# Fitting an antibody to a charged nuclease loop and its neighbors

This site poses a mixed chemical problem: a loop of acidic and basic residues lies beside nonpolar side chains. A binder must cover the nonpolar surface while compensating for the water it strips from the charges. The target is a Phage-Barnase-EndoU-ColicinE5/D-RelE like nuclease 3 domain-containing protein from Eubacteriales.

Target sequence: MCLWEEIHLDKIIKVGVYQEKFNTLLQISLPVSDICIYPGVEKHISKRHSDYLQYIDKISDIISNPDYIGKHPSIENSVELIKVFDENILVSVNLDEKNGYLYVSSLYDVKQGKIERRLNSGRLIKFE

Starting antibody Fv: VH: QVQLVQSGAEVKKPGSSVKVSCKASGYTFTDYYISWVRQAPGQGLEYLGYIDTKFGLTNYNDKFKGRVTITADKSTSTAYMELSSLRSEDTAVYYCARSLYPSAVVLFDVWGQGTMVTVSS VL: DVVMTQSPLSLPVTLGQPASISCRSSQSLVGKLGIDFLYWFQQRPGQSPRRLIYKASNRDSGVPDRFSGSGSGTDFTLKISRVEAEDVGVYYCMQDLQEPLTFGQGTKLEIK

In silico complex, binder last:
Amino acid sequence: MCLWEEIHLDKIIKVGVYQEKFNTLLQISLPVSDICIYPGVEKHISKRHSDYLQYIDKISDIISNPDYIGKHPSIENSVELIKVFDENILVSVNLDEKNGYLYVSSLYDVKQGKIERRLNSGRLIKFE
Amino acid sequence: QVQLVQSGAEVKKPGSSVKVSCKASGYTFTDYYISWVRQAPGQGLEYLGYIDTKFGLTNYNDKFKGRVTITADKSTSTAYMELSSLRSEDTAVYYCARSLYPSAVVLFDVWGQGTMVTVSS
Amino acid sequence: DVVMTQSPLSLPVTLGQPASISCRSSQSLVGKLGIDFLYWFQQRPGQSPRRLIYKASNRDSGVPDRFSGSGSGTDFTLKISRVEAEDVGVYYCMQDLQEPLTFGQGTKLEIK
């Protein structure tokens, strides 16, 4: 649960729920909790994407139905979720160790060649 | 190796501004935040603020009343701290340090060498 | 602002003897997951600060095991089991639970 809702009403956006299956497949133990976007990240997204609402919907879709998942190579308690649309979109999710919920820490387009290399190395795995 | 290298010492007059740079190397710049801390001569450490280098989001210590501006340039892996309306009490060594709020592990684990800023008439 | 209070502020120690530095916070430093957001830094003369301890008791890589952190909530301690000449400097505690991040006043460790 995003506790910021009581302190920062209208500023924190829930975009999905962390799946226990991510833990099982990646052999990690992050809490099964809400995944949120901090208000500043939301504003950044709206500036860079002409259809902010459609982009937010893609993030929610990625969290609920990723095509590939993996652990972040250098950041502890961080998971990468990738879904293929017309473009490949990666969402990184990190643990907020202070508040106990998860947040979107990064999002960007990923080239297909990079996905293929990471699948071959085992850094990424297929979800489902 | 992970390293933060800062710009050289500066001497400034009251009322002017100073901009200190902090160049990162040996890690992915946009995976981490850069924080700024200062230390007046013979005094303790004081936190100024941070920048999320991926999204450009900043958080500042209210004590500086809008005088501090922190920015980052992803293309050069460099963060900047600008302090305006300088006063004599702003004389200090200014440090950058790596962080990842709200991670409890990646907080000031790497520091720059410091930049002496002297404000005098 | 969370006030961080260190004692003592000056700590002369004989080489090879133990040293102990207390840090107290005006508020609990325990986050929602039970983590103490308390850190210890060492600043040798003329150098940048160096992190020694994170999460109250975890030593950073490369920090000698004669350094240990303990405590929880509002009361924390940094101990050096046997002080060496290289340990001379100022030690700071810091909290990162509440904004703004705040440091203790510092404890200057000197060899008698």
């Amino acid at each position: 649960m995003c506790l910021w809702e009581e302190i920062h009403l209208d500023k924190i956006i829930k975009v999905g729920v962390y799946q226990e299956k991510f833990n099982t497949l990646l052999q990690i133990s992050l809490p099964v909790s809400d995944i949120c976007i901090y208000p500043g990240v939301e504003k950044h997204i709206s500036k860079r994407h002409s259809d902010y609402l459609q982009y937010i919907d893609k993030i929610s879709d990625i969290i609920s139905n990723p095509d590939y998942i993996g652990k972040h190579p250098s950041i502890e308690n961080s998971v990468e979720l990738i879904k293929v649309f017309d473009e490949n979109i990666l969402v990184s999710v990190n643990l907020d160790e202070k508040n106990g919920y998860l947040y979107v820490s990064s999002l960007y387009d990923v080239k297909q060649g990079k996905i293929e290399r990471r699948l071959n190395s085992g850094r990424l795995i297929k979800f489902e | 190796q992970v390293q933060l290298v800062q710009s050289g010492a500066e001497v400034k007059k009251p009322g002017s501004s100073v901009k200190v740079s902090c160049k990162a190397s040996g890690y992915t710049f946009t995976d981490y935040y850069i924080s700024w801390v200062r230390q007046a001569p013979g005094q303790g450490l004081e936190y100024l603020g941070y920048i999320d280098t991926k999204f450009g989001l900043t958080n500042y210590n209210d004590k500086f009343k809008g005088r501090v501006t922190i920015t980052a340039d992803k293309s050069t892996s460099t963060a900047y701290m600008e302090l305006s309306s300088l006063r004599s009490e702003d004389t200090a060594v200014y440090y950058c340090a790596r962080s990842l709020y709200p991670s409890a592990v990646v907080l000031f684990d790497v520091w720059g060498q410091g930049t002496m800023v002297t404000v005098s008439s | 602002d969370v006030v961080m209070t260190q004692s003592p502020l000056s700590l002369p120690v004989t080489l090879g003897q133990p040293a102990s530095i207390s840090c107290r916070s005006s508020q609990s430093l325990v986050g929602k997951l039970g983590i103490d957001f308390l850190y210890w830094f060492q600043q040798r003369p003329g150098q940048s600060p160096r992190r020694l301890i994170y999460k109250a008791s975890n030593r950073d890589s490369g920090v000698p095991d004669r350094f240990s952190g303990s405590g929880s909530g509002t009361d924390f301690t940094l101990k050096i089991s046997r002080v060496e000449a290289e340990d001379v400097g100022v030690y700071y505690c810091m909290q990162d639970l509440q904004e703004p991040l705040t440091f203790g006043q510092g404890t200057k460790l000197e060899i008698k």

All structures and binding outcomes here are computed predictions, with no affinity measurements behind them. H: and L: mark the binder's heavy and light chains, each numbered sequentially; unprefixed residues belong to the target. Each candidate is made from and compared with the reference, the best design so far.

## The light chain around target Glu97 and Lys98

Q: What happens on changing L:phenylalanine 37 to isoleucine?

A: Predicted affinity falls sharply. In CDR-L1, L:Phe37 rests against Glu97 and Lys98, whereas the candidate cannot be placed reliably on the target. A flat ring may cover the carbon stems of these charged residues better than a branched side chain does.

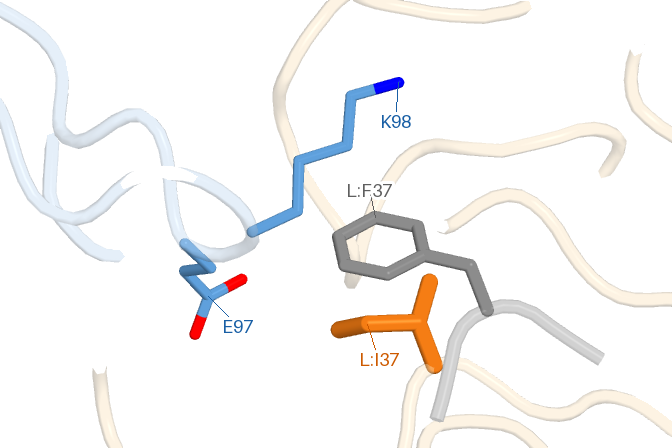
L:phenylalanine 37 to isoleucine, with the old side chain gray, the new one orange, and target Glu97 and Lys98 blue. Here and below, any dashes link polar atoms that lie close in one sampled model; the text follows the consensus of the predictions, so the two can differ.

Q: How does L:phenylalanine 37 to tyrosine fare?

A: It is strongly disfavored by the calculation. Tyrosine adds only a hydroxyl to the ring that meets Glu97 and Lys98, yet no dependable complex emerges. Aromatic character alone appears insufficient.

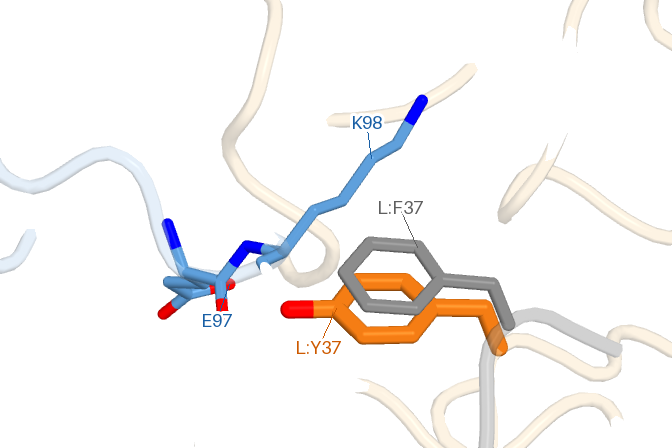
L:phenylalanine 37 to tyrosine, beside target Glu97 and Lys98.

Q: What about H:tyrosine 101 to aspartate with L:lysine 32 to asparagine?

A: The pair gives a large predicted loss. H:Tyr101 in CDR-H3 lies against Lys98 and hydrogen-bonds to it, while L:Lys32 in CDR-L1 pairs backbones with Lys98 and touches Asn99. The candidate's placement is uncertain. Losing the ring may leave Lys98 less enclosed, but either substitution could be responsible.

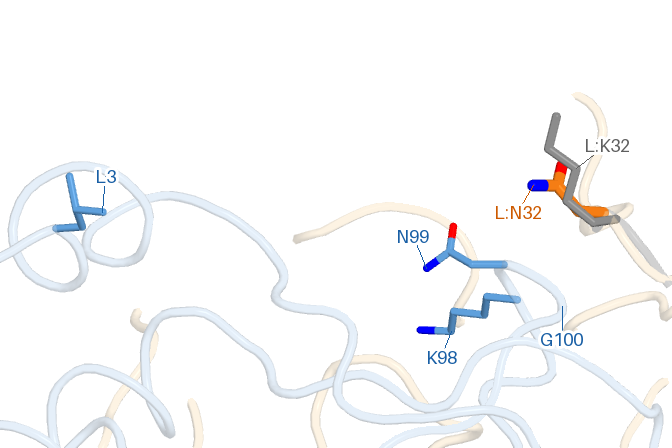
L:lysine 32 to asparagine, near target Leu3, Lys98, Asn99 and Gly100.

## The heavy chain beside target Ile75

Q: What follows from H:tyrosine 33 to phenylalanine with H:valine 106 to asparagine?

A: Predicted binding is improved, and this candidate becomes the reference. Neither original residue contacts the target consistently, nor does H:Phe33 in CDR-H1. H:Asn106 in CDR-H3 grazes Ser74, Ile75 and Glu76, while H:Tyr101 stops resting against Lys98. An amide may suit that partly polar loop, but such faint contacts hardly explain the result, and neither substitution can be credited alone.

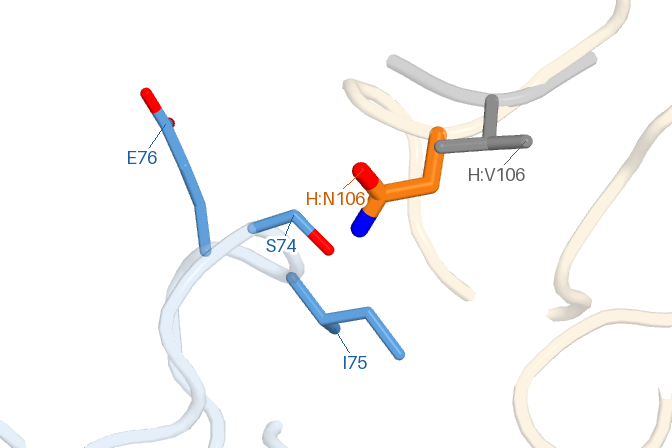
H:valine 106 to asparagine, beside target Ser74, Ile75 and Glu76.

## CDR-L1 along the charged loop

Q: On this reference, what does L:phenylalanine 37 to tyrosine do?

A: Predicted binding is greatly reduced. L:Phe37 still lies against Glu97 and Lys98 in the reference, and tyrosine again leaves the complex unresolved. The heavy-chain substitutions do not appear to make the hydroxyl tolerable.

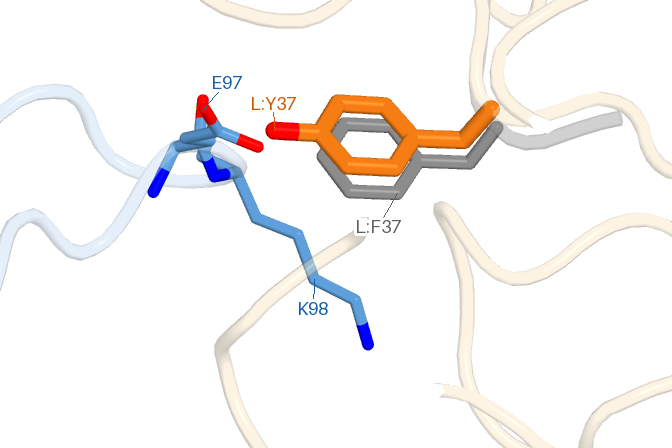
L:phenylalanine 37 to tyrosine, with target Glu97 and Lys98.

Q: And L:leucine 33 to asparagine?

A: The candidate is predicted to bind much more weakly. L:Leu33 nestles against Leu95, Glu97 and Gly100; with asparagine, no trustworthy arrangement is found. A polar amide is probably a poor replacement for hydrocarbon beside Leu95.

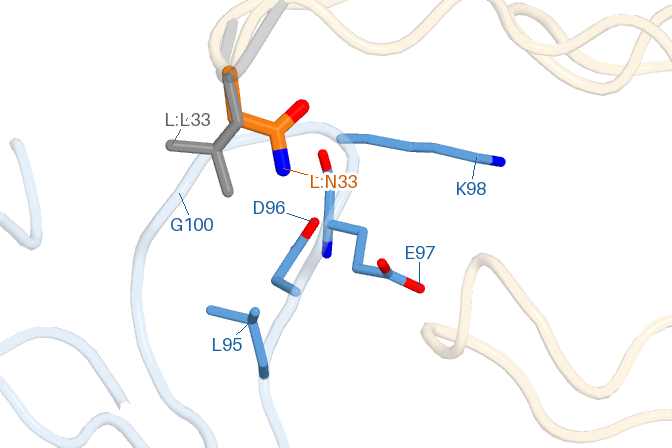
L:leucine 33 to asparagine, overlaid on the reference pose near target Leu95, Glu97 and Gly100.

## The heavy-chain loops and L:Lys32

Q: What is the effect of H:phenylalanine 55 to glutamine?

A: Predicted affinity drops steeply. In CDR-H2, H:Phe55 spans Val41, His44, Ser105 and Ser106, where a target helix meets a strand. Glutamine only brushes Gly40, the binder shifts, and H:Leu57 loses contact with Gly40. The broad ring seems to help seat this loop.

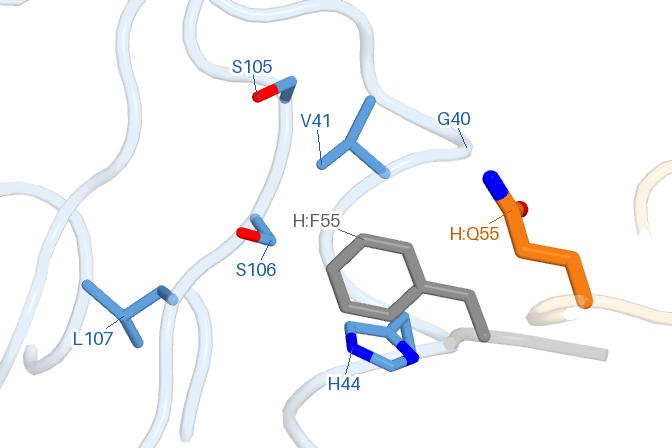
H:phenylalanine 55 to glutamine, among target Gly40, Val41, His44, Ser105, Ser106 and Leu107.

Q: How does H:aspartate 31 to glycine compare?

A: The calculation heavily disfavors it. H:Asp31 in CDR-H1 hydrogen-bonds to His72 and sits against both His72 and Ile75. Glycine has no side chain to offer them and may loosen the loop, which could explain why the candidate has no well-defined placement.

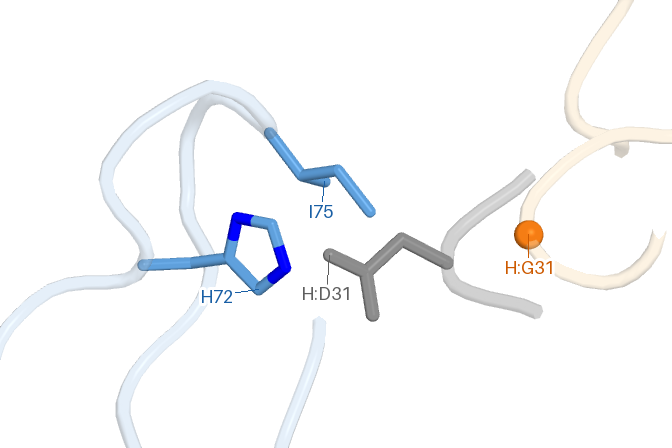
H:aspartate 31 to glycine, beside target His72 and Ile75.

Q: What comes of L:lysine 32 to isoleucine with L:phenylalanine 37 to tyrosine?

A: A large predicted loss results. In the reference, L:Lys32 pairs backbones with Lys98 and touches Asn99, while L:Phe37 covers Glu97 and Lys98. The candidate's contacts cannot be assigned reliably. Tyrosine is already disfavored alone, so this says little about isoleucine.

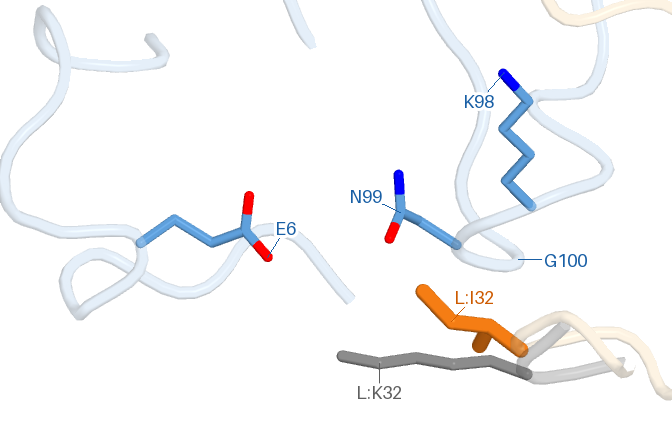
L:lysine 32 to isoleucine, overlaid on the reference pose near target Glu6, Lys98, Asn99 and Gly100.

Q: What about H:tyrosine 32 to asparagine with H:tyrosine 101 to tryptophan?

A: Predicted affinity falls far below that of the reference. H:Tyr32 in CDR-H1 hydrogen-bonds to Ser74 and leans on Ile75, and the H:Tyr101 backbone bonds to Tyr103. No convincing complex is modelled for the pair. Asparagine may be too short or tryptophan too bulky, but their effects cannot be separated.

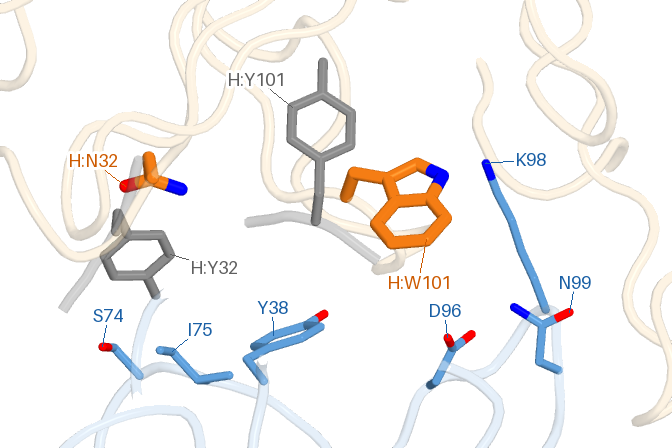
H:tyrosine 101 to tryptophan and H:tyrosine 32 to asparagine, with target Tyr38, Ser74, Ile75, Asp96 and Lys98.

Q: How does H:tyrosine 32 to isoleucine fare with H:serine 103 to leucine?

A: Together they are strongly disfavored by the calculation, and the binding geometry becomes uncertain. Isoleucine replaces the tyrosine that meets Ser74 and Ile75, while leucine adds bulk in CDR-H3 where H:Ser103 only skims Glu97. Both candidates lacking H:Tyr32 suggest that it matters, though neither isolates it.

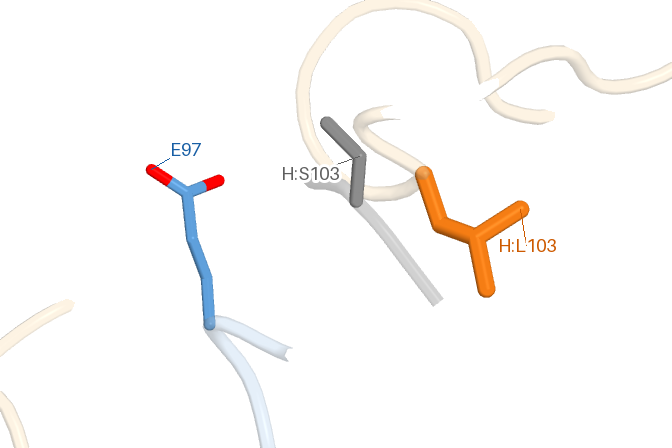
H:serine 103 to leucine, beside target Glu97.

Q: And H:valine 105 to leucine with L:lysine 32 to leucine?

A: Predicted binding is much reduced. The H:Val105 backbone in CDR-H3 bonds to Glu97, and L:Lys32 meets the Lys98 backbone and Asn99. Leucine retains the backbone groups, yet the candidate has no reliable fit. Altered shape or lost positive charge might be the cause.

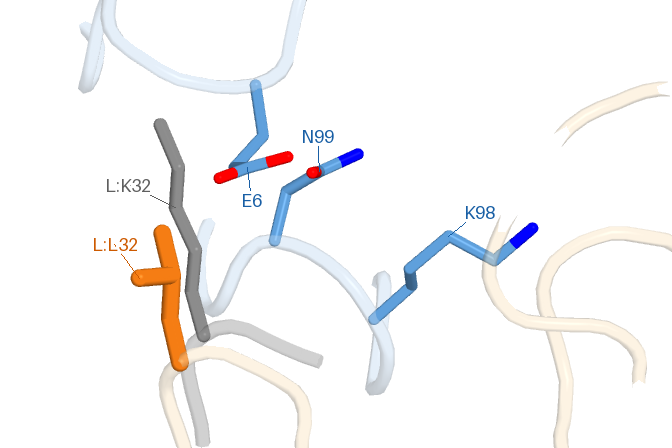
L:lysine 32 to leucine, near target Glu6, Lys98 and Asn99.

Q: What does H:lysine 54 to glycine do?

A: Predicted affinity rises, and the substitution joins the reference. H:Lys54 in CDR-H2 hydrogen-bonds to Ser106, whereas glycine makes no lasting contact, so the contacts do not explain the result. Glycine might ease the turn beside H:Phe55.

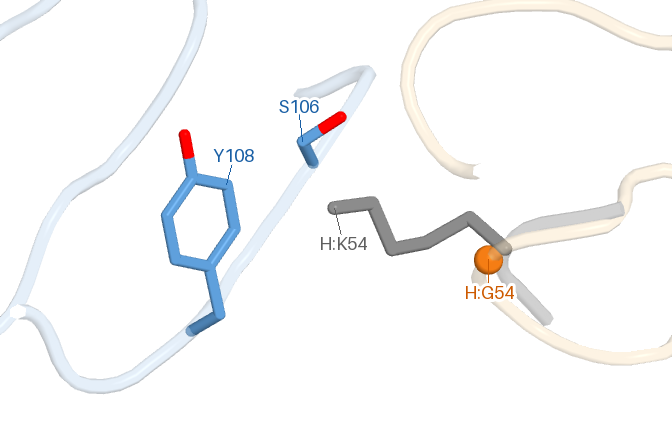
H:lysine 54 to glycine, near target Ser106 and Tyr108.

## CDR-H3 and CDR-L1 at target Glu97

Q: What happens with H:proline 102 to glycine?

A: This candidate is predicted to bind more tightly and becomes the reference. H:Pro102 rests against Asp96, Lys98 and Tyr103; glycine instead forms a backbone-to-backbone hydrogen bond with Glu97. Its flexibility, or the backbone NH that proline lacks, plausibly allows this pairing. Elsewhere, H:Asp31 gains contact with Ile75 and H:Tyr101 with Trp4, while H:Ala104 loses its packing against Glu97 and H:Val105 against Glu76.

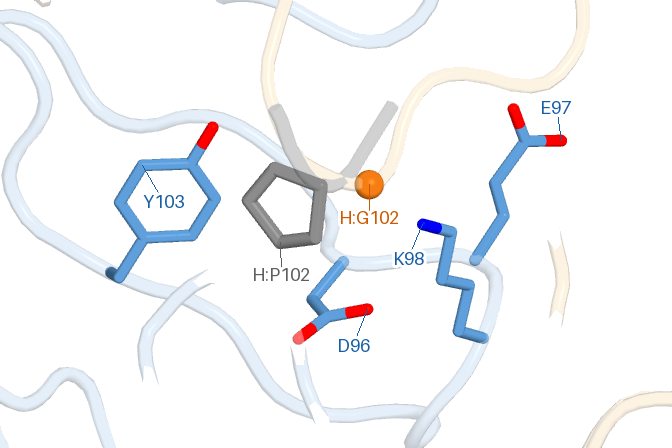
H:proline 102 to glycine, with target Asp96, Glu97, Lys98 and Tyr103.

Q: In this setting, how does L:phenylalanine 37 to tyrosine fare?

A: It brings a large predicted loss. Tyrosine keeps the ring contacts with Glu97 and Lys98 and adds hydrogen bonds to their backbones. However, L:Lys55 in CDR-L2 loses its salt bridge to Glu97, and H:Asp31 parts from Ile75. Accommodating the hydroxyl may cost more than its bonds return.

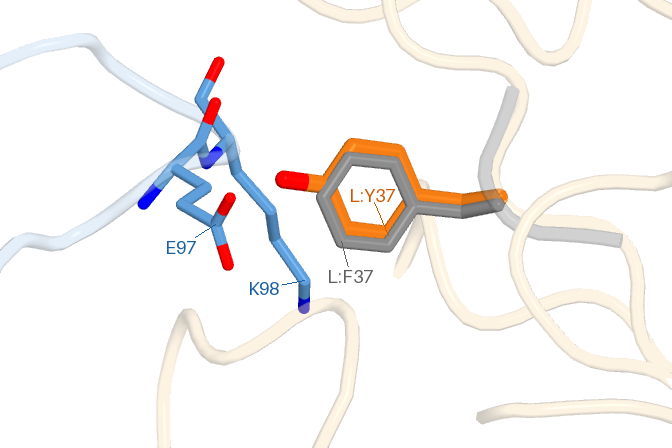
L:phenylalanine 37 to tyrosine, next to target Glu97 and Lys98.

Q: What follows from H:alanine 104 to serine?

A: Predicted binding is essentially unchanged, so the reference keeps alanine. Serine preserves the backbone bond to Glu97 and adds a side-chain bond to it, while H:Asn106 gains a bond to the Ser74 backbone. These may offset the loss of the L:Lys55 salt bridge to Glu97 and the H:Asp31 contact with Ile75. The previous candidate loses the same contacts, so they alone are unlikely to explain its result.

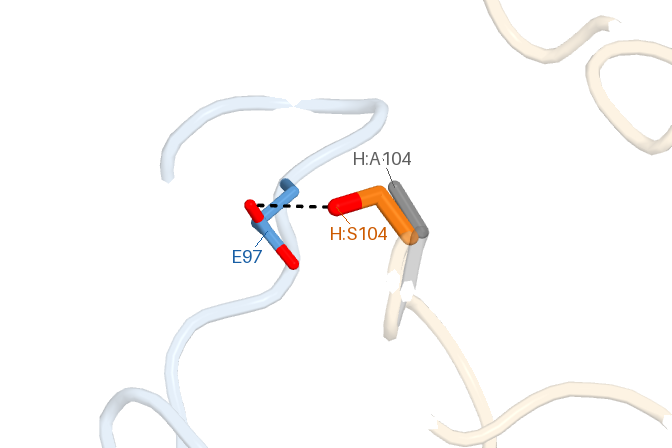
H:alanine 104 to serine, beside target Glu97.

Q: What about L:leucine 33 to asparagine with L:phenylalanine 37 to tyrosine?

A: Predicted affinity falls sharply. Asparagine trades leucine's packing against Leu95, Glu97 and Gly100 for a hydrogen bond to the Glu97 backbone, and the ring at L:Tyr37 retains only Lys98. L:Lys32 loses its Lys98 backbone bond and Asn99 contact, and H:Tyr101 leaves Trp4, although the H:Phe55 backbone gains a bond to His44. Each substitution is also disfavored alone, and the new bonds apparently cannot replace a close fit.

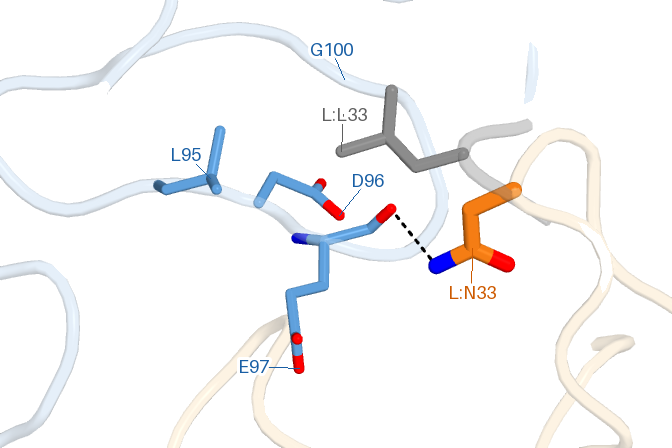
L:leucine 33 to asparagine, with target Leu95, Asp96, Glu97 and Gly100.

## The whole interface

The best design carries H:tyrosine 33 to phenylalanine, H:lysine 54 to glycine, H:proline 102 to glycine and H:valine 106 to asparagine. The calculation strongly favors it over the start and models its interface with confidence.

Final sequence: VH: QVQLVQSGAEVKKPGSSVKVSCKASGYTFTDYFISWVRQAPGQGLEYLGYIDTGFGLTNYNDKFKGRVTITADKSTSTAYMELSSLRSEDTAVYYCARSLYGSAVNLFDVWGQGTMVTVSS VL: DVVMTQSPLSLPVTLGQPASISCRSSQSLVGKLGIDFLYWFQQRPGQSPRRLIYKASNRDSGVPDRFSGSGSGTDFTLKISRVEAEDVGVYYCMQDLQEPLTFGQGTKLEIK

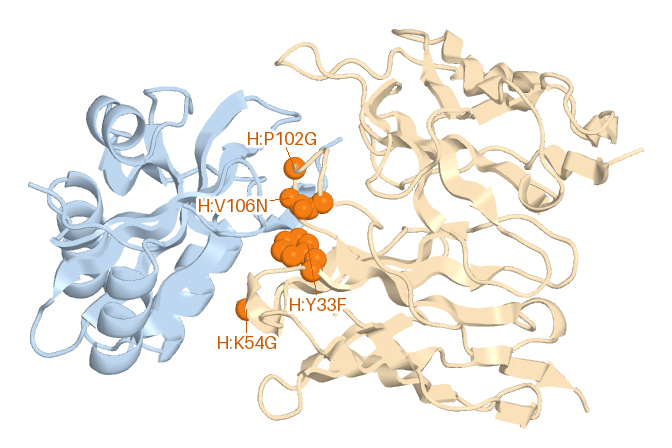
The final complex, with the target pale blue, the binder pale orange, and side chains that differ from the start as orange spheres.

The predictions favor enclosing target Glu97 and Lys98 with nonpolar side chains, notably L:Leu33 and L:Phe37, alongside backbone hydrogen bonds from H:Gly102, H:Ala104 and L:Lys32. Salt bridges from L:Lys55 to Glu97 and L:Asp96 to Lys98 complete the modelled arrangement, though neither position is varied.

Elsewhere, they favor an aromatic H:Phe55 against Val41 and His44, a hydrogen-bonding H:Asp31 beside His72, and a minimal residue at H:Gly54. H:Tyr32 by Ile75 and H:Tyr101 among Trp4, Tyr38, Asp96 and Tyr103 also appear worth keeping, although they, like L:Lys32, are only changed in pairs.

They argue against isoleucine or tyrosine in place of L:Phe37, polar amides in place of L:Leu33 or H:Phe55, and removing the H:Asp31 side chain. On this target, an added hydrogen bond does not by itself bring a predicted gain.